Engineer: The target is a DUF402 domain-containing protein from Streptosporangiaceae, possibly just one domain of it, and the binder is a nanobody.

Target sequence: MHKRFEAGETAVRRHVWQGKVWSAVPYRVIQDTDEYLVVAGWPGLRGLISTTWISAVANDGGGRDRAIRELASGEWELGWYAWRNTVVRSWYGIDSYFTVRQFFDADNRPLSWYVDFDLPKQRTHLGIDTLDLMLDLVAEPDLSQYRWKDEDEYRQARRLGLISDRDHRHIDAARTEVVAMIERREGPFAHDWTPLRHESWREPTLTDEFNIS

Starting nanobody: QVKLEESGGGLVQAGGSLRLSCAASERRLSLYDMAWFRQAPGAEREFVAVIDFLGLFTYYADSVKGRFTISRDNAKVTVYLQMNNLKREDTAVYFCAVIENIKGNPKKLKPEYWGQGTQVTVSS

The predicted pose of the binder on its target:
Amino acid sequence: MHKRFEAGETAVRRHVWQGKVWSAVPYRVIQDTDEYLVVAGWPGLRGLISTTWISAVANDGGGRDRAIRELASGEWELGWYAWRNTVVRSWYGIDSYFTVRQFFDADNRPLSWYVDFDLPKQRTHLGIDTLDLMLDLVAEPDLSQYRWKDEDEYRQARRLGLISDRDHRHIDAARTEVVAMIERREGPFAHDWTPLRHESWREPTLTDEFNIS
Amino acid sequence: QVKLEESGGGLVQAGGSLRLSCAASERRLSLYDMAWFRQAPGAEREFVAVIDFLGLFTYYADSVKGRFTISRDNAKVTVYLQMNNLKREDTAVYFCAVIENIKGNPKKLKPEYWGQGTQVTVSS
Repeated sequence: MHKRFEAGETAVRRHVWQGKVWSAVPYRVIQDTDEYLVVAGWPGLRGLISTTWISAVANDGGGRDRAIRELASGEWELGWYAWRNTVVRSWYGIDSYFTVRQFFDADNRPLSWYVDFDLPKQRTHLGIDTLDLMLDLVAEPDLSQYRWKDEDEYRQARRLGLISDRDHRHIDAARTEVVAMIERREGPFAHDWTPLRHESWREPTLTDEFNIS
Repeated sequence: QVKLEESGGGLVQAGGSLRLSCAASERRLSLYDMAWFRQAPGAEREFVAVIDFLGLFTYYADSVKGRFTISRDNAKVTVYLQMNNLKREDTAVYFCAVIENIKGNPKKLKPEYWGQGTQVTVSS
């Protein structure tokens, strides 16, 4: 059993496919329970991710389809990426097929909710492992409106074998669950989020936490 | 029915500036990427600029880079195009468009909704 992290510690979220790391991002822990991990990140945070994905982000998303094909092939290189624009709070449901993020601007004004559909999280000594399955839901800060994003990339990931029939069925159930929670303002969508970062916390780094072996 | 209403067009001297606005009729459109396209007389409609739904990422056609700025105000469900240092070749009808997302080549994206357009005429 891996220990739970204390508030203010660094947890590393990795995306892993077939034993190979696709991304590794250090986050500051807000709360760690048996059921979920809540973390924060902010501008200046540096992580590792596929170089093709970095190029896609720099090109306003152009080339994401190539990055997905590389993930499916098992062949990619990692590069450093700096988070530049938002403060993010992420709720990682350990046994859930989704992760709930809330984005804030530099003045801590809420910008959007963002739900990533991903694999259940495996706890590690450094943090958690999962894999983003390309499907997203985005919502206004007040949860009055939402829409689905990247369903075409989800279908591509399905065709390429990244998403099994079993995982697809769990994702379908998770879509219904997330919408219900938004409509009832329950679970990770319950309102009362406090300030995202303690003034004494420094931005987390991989140099202290990342273990290549 | 989704409506996109462009405004701010008109006649302007070369070197001048205009600011276009596009107001969306439905709040849900604040969750969509938004773009400007333009169509000169006798030409095909061409991509000008796009902004993501968070207002954090922008992309511009090479012909307008450095002169045009796209921005948005999600509280008003409105996207803007600030056009500076206008040239005769910028004369066109400008269309606001709703994009499902900006992945891939924005110039080849098929917008889901179009505005009616606003005329911009740049004189010598």

Both chains are numbered sequentially, without an antibody scheme. What is the site like?

Analyst: It combines strands with neighboring loops and helices, and mixes hydrophobic, polar and charged residues. All structures and outcomes here come from computation, not experiment.

Engineer: What does p.Leu31Ile do in the nanobody's CDR1?

Analyst: Predicted affinity decreases. Leu31 lies against target Val138, Ala139, Glu140, Gln145, Tyr146 and Arg147, and its backbone hydrogen-bonds to Arg147. The mutant has no reliable pose. Isoleucine branches closer to the backbone, which may fit this patch less well.

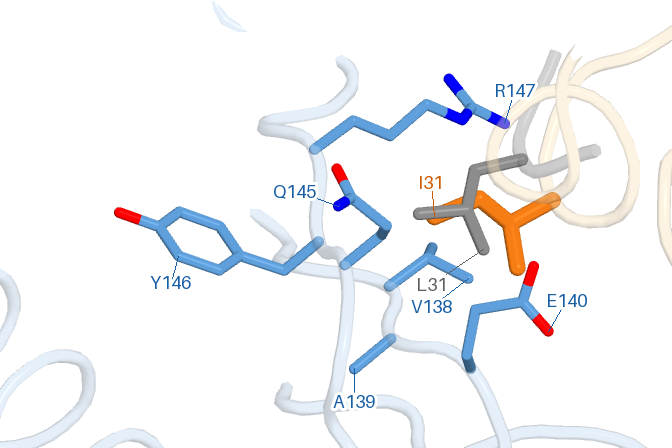
The p.Leu31Ile substitution near target Val138, Glu140 and Arg147, with the old side chain gray, the new one orange and target residues blue. Here and below, any dashes link polar atoms that lie close in one sampled model; the discussion ignores those that don't recur across predictions.

Engineer: And p.Leu31Trp?

Analyst: It scores far below the baseline, again without a dependable pose. The large indole may not fit the space leucine occupies. Leu31 stays.

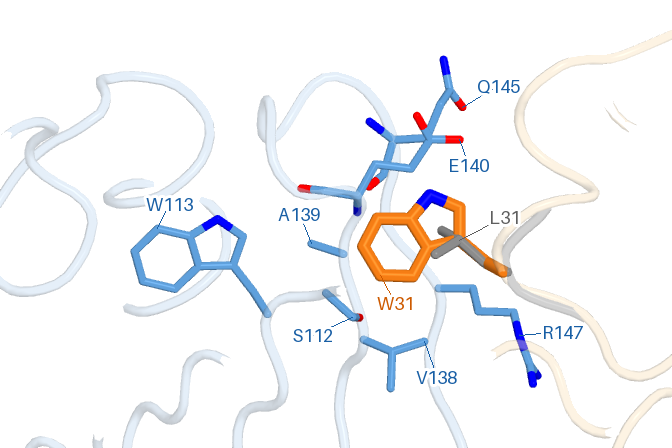
The p.Leu31Trp mutant laid onto the earlier pose, near target Trp113, Val138 and Arg147.

Engineer: How does p.Thr58Asn + p.Asn101Lys fare, in CDR2 and CDR3?

Analyst: It ranks lower. Thr58 has no persistent contact, whereas Asn101 hydrogen-bonds to target Asp150. Lysine might seem a natural partner for aspartate, but the mutant's placement is uncertain, and the two substitutions cannot be separated.

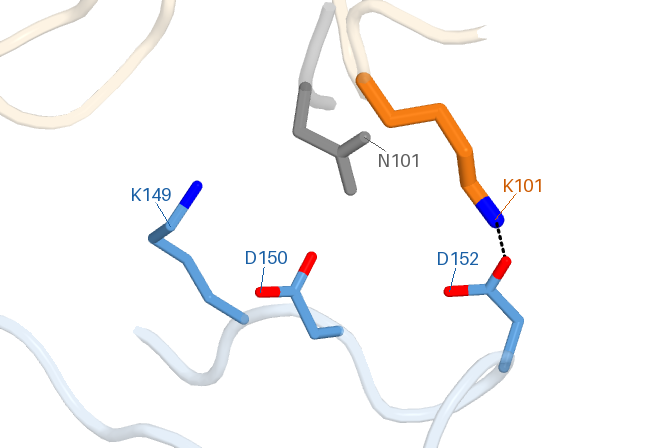
The p.Asn101Lys substitution beside target Lys149, Asp150 and Asp152.

Engineer: What about p.Leu56Ile + p.Asn101Arg, in the same loops?

Analyst: The pair is predicted to be deleterious. Leu56 rests on target Asn85, but with no trustworthy pose, the fate of that contact and the Asp150 bond is unknown. Long cations at 101 may sit poorly near target Lys149, though neither appears alone. The starting design remains the baseline.

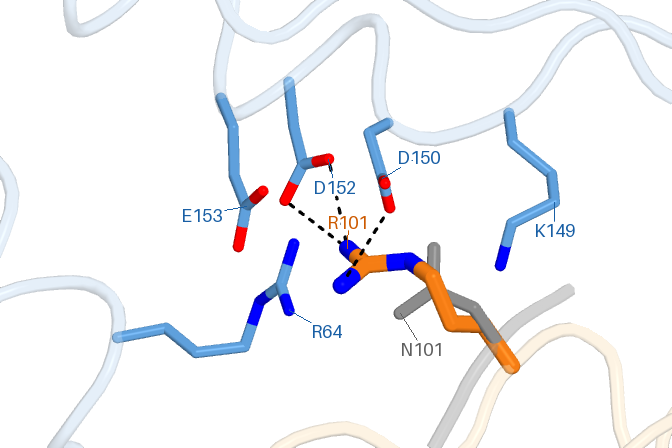
The p.Asn101Arg substitution among target Arg64, Lys149, Asp150 and Glu153.

Engineer: Staying in those loops, what of p.Phe57Asn + p.Glu100Asp?

Analyst: Predicted affinity increases greatly, and this becomes the baseline. Phe57 only grazes target Val57 and Asp60, while Asn57 hydrogen-bonds to target Asn85. Asp100 keeps glutamate's backbone bond to target Arg147 and adds a salt bridge to it, so the shorter acid seems better placed. The pose shifts, dropping the contacts of binder Arg28, Tyr59 and Gly104 with target Gln145, Asp60 and Gly61, respectively. Either substitution could drive the gain.

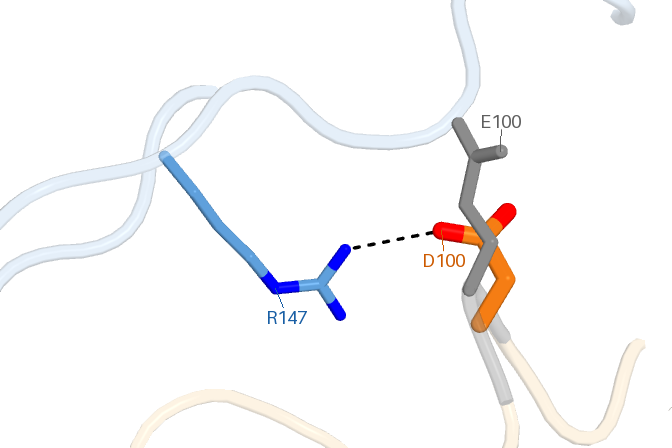
The p.Glu100Asp substitution beside target Arg147.

Engineer: How does p.Ser30Lys + p.Phe53Tyr compare, in CDR1 and CDR2?

Analyst: It scores above the baseline and replaces it. Phe53 packs against target Tyr114 and Val138; Tyr53 keeps Val138 and both touches and hydrogen-bonds to target Ser112, plausibly through its added hydroxyl. Lys30 gives up serine's hydrogen bond to target Glu140 and only brushes it in this model. The contacts point toward tyrosine, without isolating its effect.

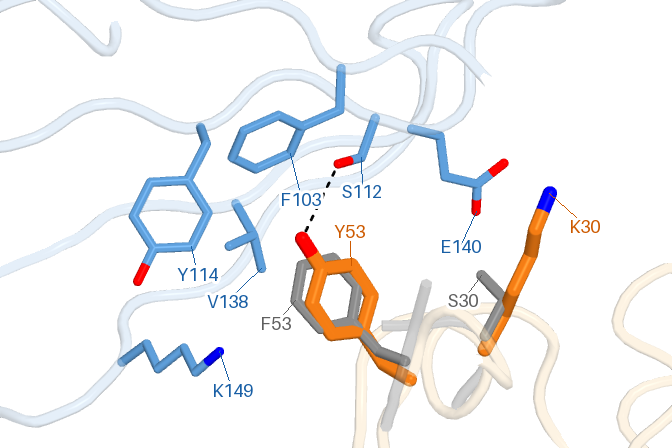
The p.Ser30Lys + p.Phe53Tyr substitutions with target Ser112, Tyr114, Val138 and Glu140.

Engineer: What happens with p.Tyr59Phe in CDR2?

Analyst: It is predicted to be beneficial and is carried forward. Tyr59 scarcely reaches target Val57, whereas Phe59 settles against target Asn59. Removing the hydroxyl probably lets the ring pack there without burying an unpaired polar group.

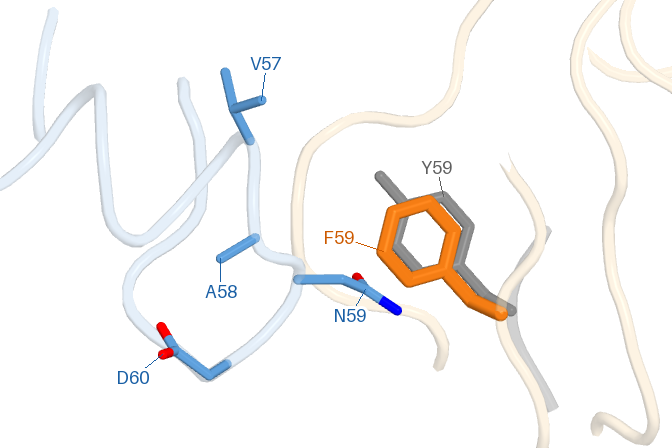
The p.Tyr59Phe substitution beside target Val57, Ala58, Asn59 and Asp60.

Engineer: And p.Asp100His in CDR3?

Analyst: Predicted affinity decreases sharply. In this baseline, Asp100 salt-bridges to target Arg147 and hydrogen-bonds to the backbone of target Asp150. Histidine retains only the backbone bond to Arg147. Binder Asn101, Lys103 and Asn105 also lose contacts, suggesting that the small acid positions the loop, despite the like charges of target Asp150 and Asp152 nearby.

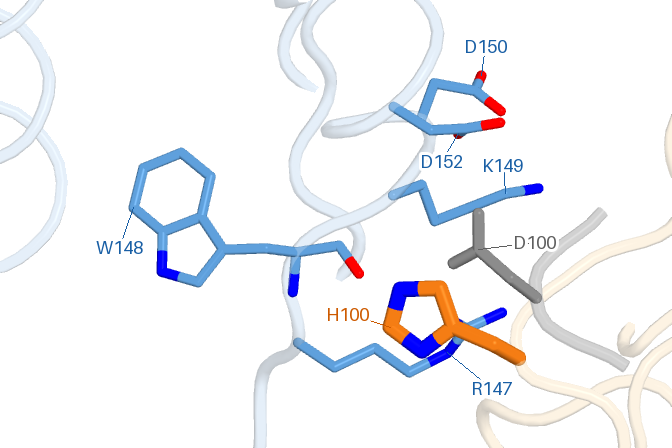
The p.Asp100His substitution with target Arg147, Asp150 and Asp152.

Engineer: What about p.Leu56Val + p.Ile99Leu, in CDR2 and CDR3?

Analyst: The mutant ranks far lower. Val56 still meets target Asn85, Leu99 loses isoleucine's marginal contact with target Arg147, and binder Lys103 loses its backbone bond to target Arg64. These modest changes do not readily explain so large a drop.

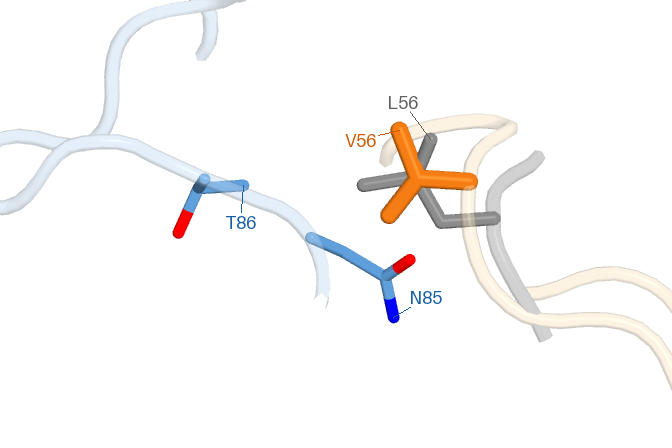
The p.Leu56Val substitution beside target Asn85 and Thr86.

Engineer: How does p.Tyr53Asp + p.Lys103Ile do in those loops?

Analyst: It scores far below the baseline, and no pose is convincing. Lys103 forms salt bridges with target Asp150, Asp152 and Glu153, which isoleucine cannot do. Aspartate lacks the ring and reach that bring Tyr53 to target Ser112. Either loss could matter.

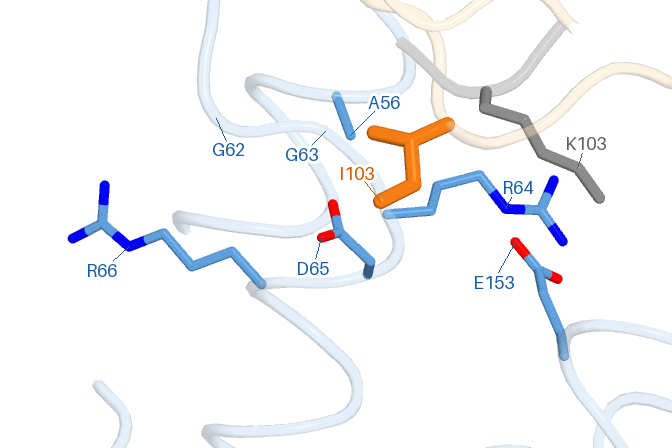
The p.Lys103Ile substitution, with the mutant laid onto the earlier pose, near target Arg64 and Glu153.

Engineer: And p.Lys30Tyr + p.Lys108Asn, in CDR1 and CDR3?

Analyst: The combination is predicted to be strongly deleterious. In the current baseline, Lys30 packs against target Glu140 and salt-bridges to it, while Lys108 has no stable partner. The mutant docks differently, with Tyr30 just skimming target Asp105 and Asn108 skimming target Arg64. Losing the charge pair may contribute.

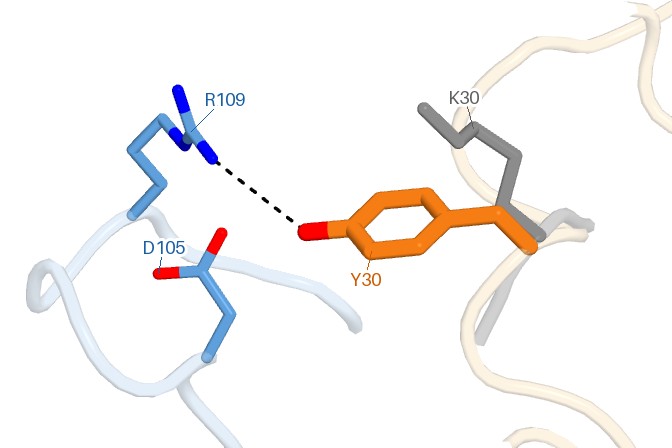
The p.Lys30Tyr substitution, with the old binder laid onto the new pose, near target Asp105 and Arg109.

Engineer: What does p.Arg27Leu + p.Arg28Asn do in CDR1?

Analyst: Predicted affinity decreases markedly. Arg27 only grazes target Glu140 and Ser144, and Arg28 target Gln145. Their replacements make no lasting contact, and the nanobody adopts another pose. Such light contacts explain little, though the arginines may help through long-range attraction or loop shape.

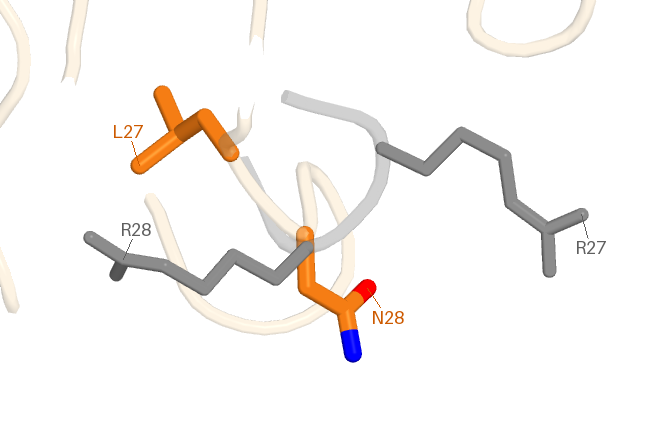
The p.Arg27Leu + p.Arg28Asn substitutions, with the old binder laid onto the new pose and no target residue close enough to draw.

Engineer: Back in CDR3, what of p.Asp100Tyr?

Analyst: It ranks far lower. Tyr100 keeps the hydrogen bonds to target Arg147 and Asp150 but cannot form the salt bridge. Binder Phe59, Asn101 and Lys103 lose contacts, although Arg27 gains a salt bridge to target Glu140. As with histidine, a bulkier residue without the negative charge appears to unsettle the interface.

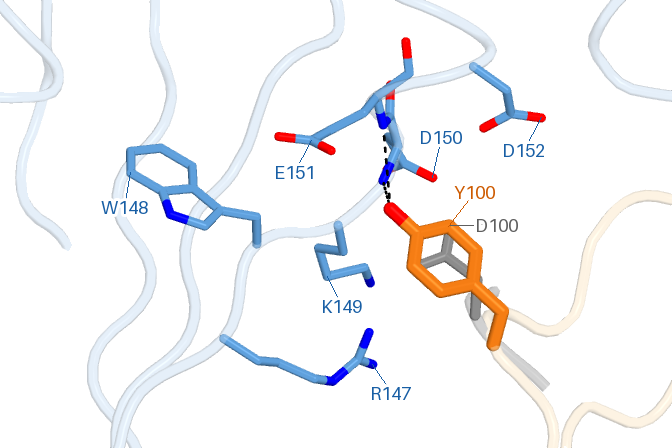
The p.Asp100Tyr substitution with target Arg147, Lys149, Asp150 and Asp152.

Engineer: What if p.Lys30Ser + p.Phe59Tyr restores those two starting residues?

Analyst: That scores below the baseline. Ser30 hydrogen-bonds to target Glu140 in place of lysine's salt bridge, and Tyr59 lies against target Asp60 instead of Asn59. Binder Arg27 pairs with Glu140, but Asp100 loses its bond to target Asp150. This agrees with the earlier preference for Phe59 and leaves lysine's own contribution unresolved.

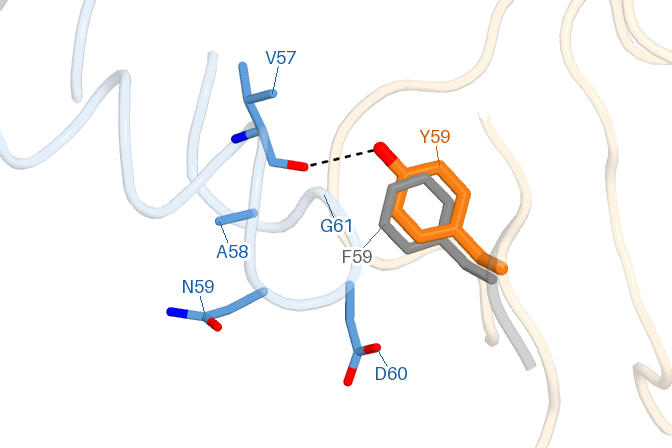
The p.Phe59Tyr substitution beside target Val57, Asn59, Asp60 and Gly61.

Engineer: How about p.Leu31Phe + p.Asn101Asp, in CDR1 and CDR3?

Analyst: Predicted affinity decreases substantially. Phe31 preserves leucine's contacts. Asp101 gains salt bridges to target Arg64 and Lys149, but trades the hydrogen bond to target Asp150 for a like-charge encounter. Binder Arg27 pairs with target Glu140, while Asn105 loses its bond to target Asn59. Repulsion at 101 or crowding at 31 could outweigh the new bridges.

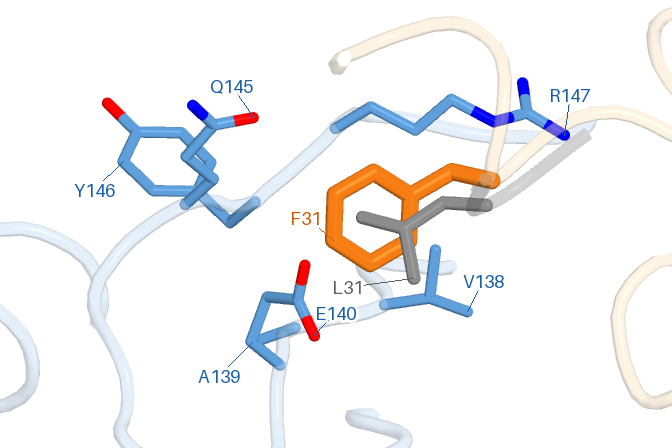
The p.Leu31Phe substitution among target Val138, Glu140, Tyr146 and Arg147.

Engineer: And p.Leu31Ile + p.Pro106Gly, in the same loops?

Analyst: It is predicted to be highly deleterious. Ile31 loses touch with target Ala139. Pro106 packs against target Asn59, whereas Gly106 hardly reaches target Asp60. Binder Phe59 gains contact with Asp60, but Asp100 loses its Arg147 salt bridge and Asp150 bond. Isoleucine is unfavorable alone in the starting design, and glycine may also loosen CDR3.

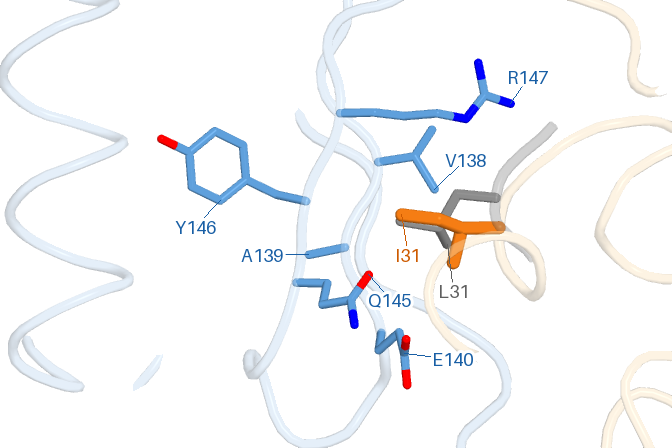
The p.Leu31Ile substitution among target Val138, Ala139, Glu140 and Arg147.

Engineer: What does p.Lys30Asn + p.Lys108Tyr give?

Analyst: A mutant that ranks far lower. Asn30 loses lysine's hold on target Glu140, and position 108 has no regular contact before or after. The pose shifts, and binder Asp100 loses its bond to target Asp150. Both mutants that remove these two lysines fare poorly, but neither shows which one matters.

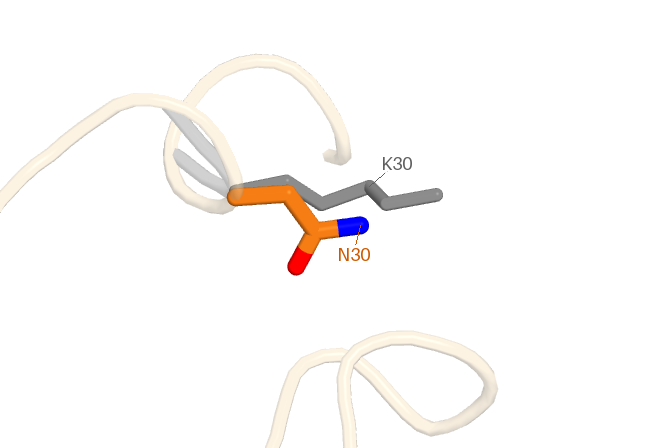
The p.Lys30Asn substitution, with the old binder laid onto the new pose and no target residue close enough to draw.

Engineer: And p.Tyr32Pro + p.Pro106Ser, in CDR1 and CDR3?

Analyst: It scores far below the baseline, with no credible pose. The substitutions remove the rings that rest on target Arg147 and Asn59, respectively. Adding a proline to one loop and taking one from another could also distort both backbones.

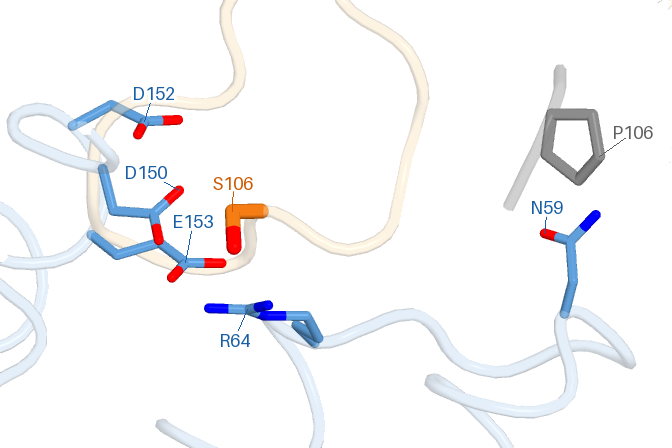
The p.Pro106Ser substitution, with the mutant laid onto the earlier pose, near target Asn59, Arg64 and Glu153.

Engineer: Which design is best overall?

Analyst: The one carrying p.Ser30Lys + p.Phe53Tyr + p.Phe57Asn + p.Tyr59Phe + p.Glu100Asp. It ranks far higher than the start, and its predicted interface is confident, although the Asn57 hydrogen bond is not among its final contacts.

Final nanobody: QVKLEESGGGLVQAGGSLRLSCAASERRLKLYDMAWFRQAPGAEREFVAVIDYLGLNTFYADSVKGRFTISRDNAKVTVYLQMNNLKREDTAVYFCAVIDNIKGNPKKLKPEYWGQGTQVTVSS

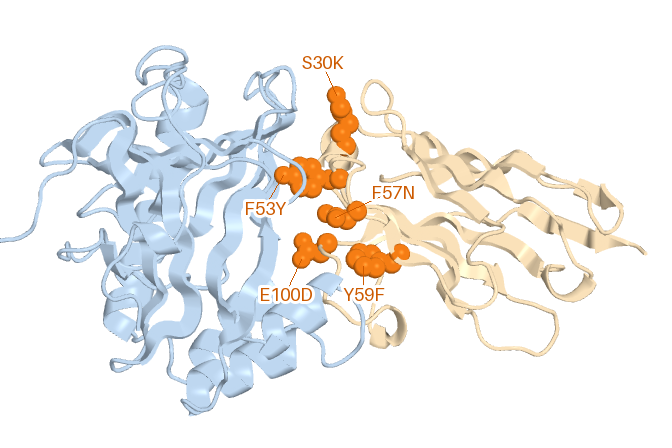
The whole final complex, with the target pale blue, the binder pale orange and side chains that differ from the start as orange spheres.

Engineer: So what does this target want from a binder?

Analyst: The predictions favor a grip centered on target Arg147, with leucine at binder position 31 fitting the patch beside it, Tyr32 against it, and a short acid at 100 pairing with it. At 59 they favor phenylalanine over tyrosine, packed against target Asn59. These preferences have the firmest support, since 31, 59 and 100 each have single substitutions, while Tyr32 changes only in a pair.

With less certainty, they favor binder Lys30 facing target Glu140, Lys103 facing acidic Asp150, Asp152 and Glu153, neutral Asn101 bonding to Asp150, and Tyr53 reaching Ser112. Binder Leu54, Leu56 and Pro106 add packing against target Leu111, Asn85 and Asn59, respectively.

The predictions argue against isoleucine or large rings at 31 and histidine or tyrosine at 100. From paired substitutions only, they also discourage either charge at 101, stripping positive charge from CDR1, and replacing Pro106.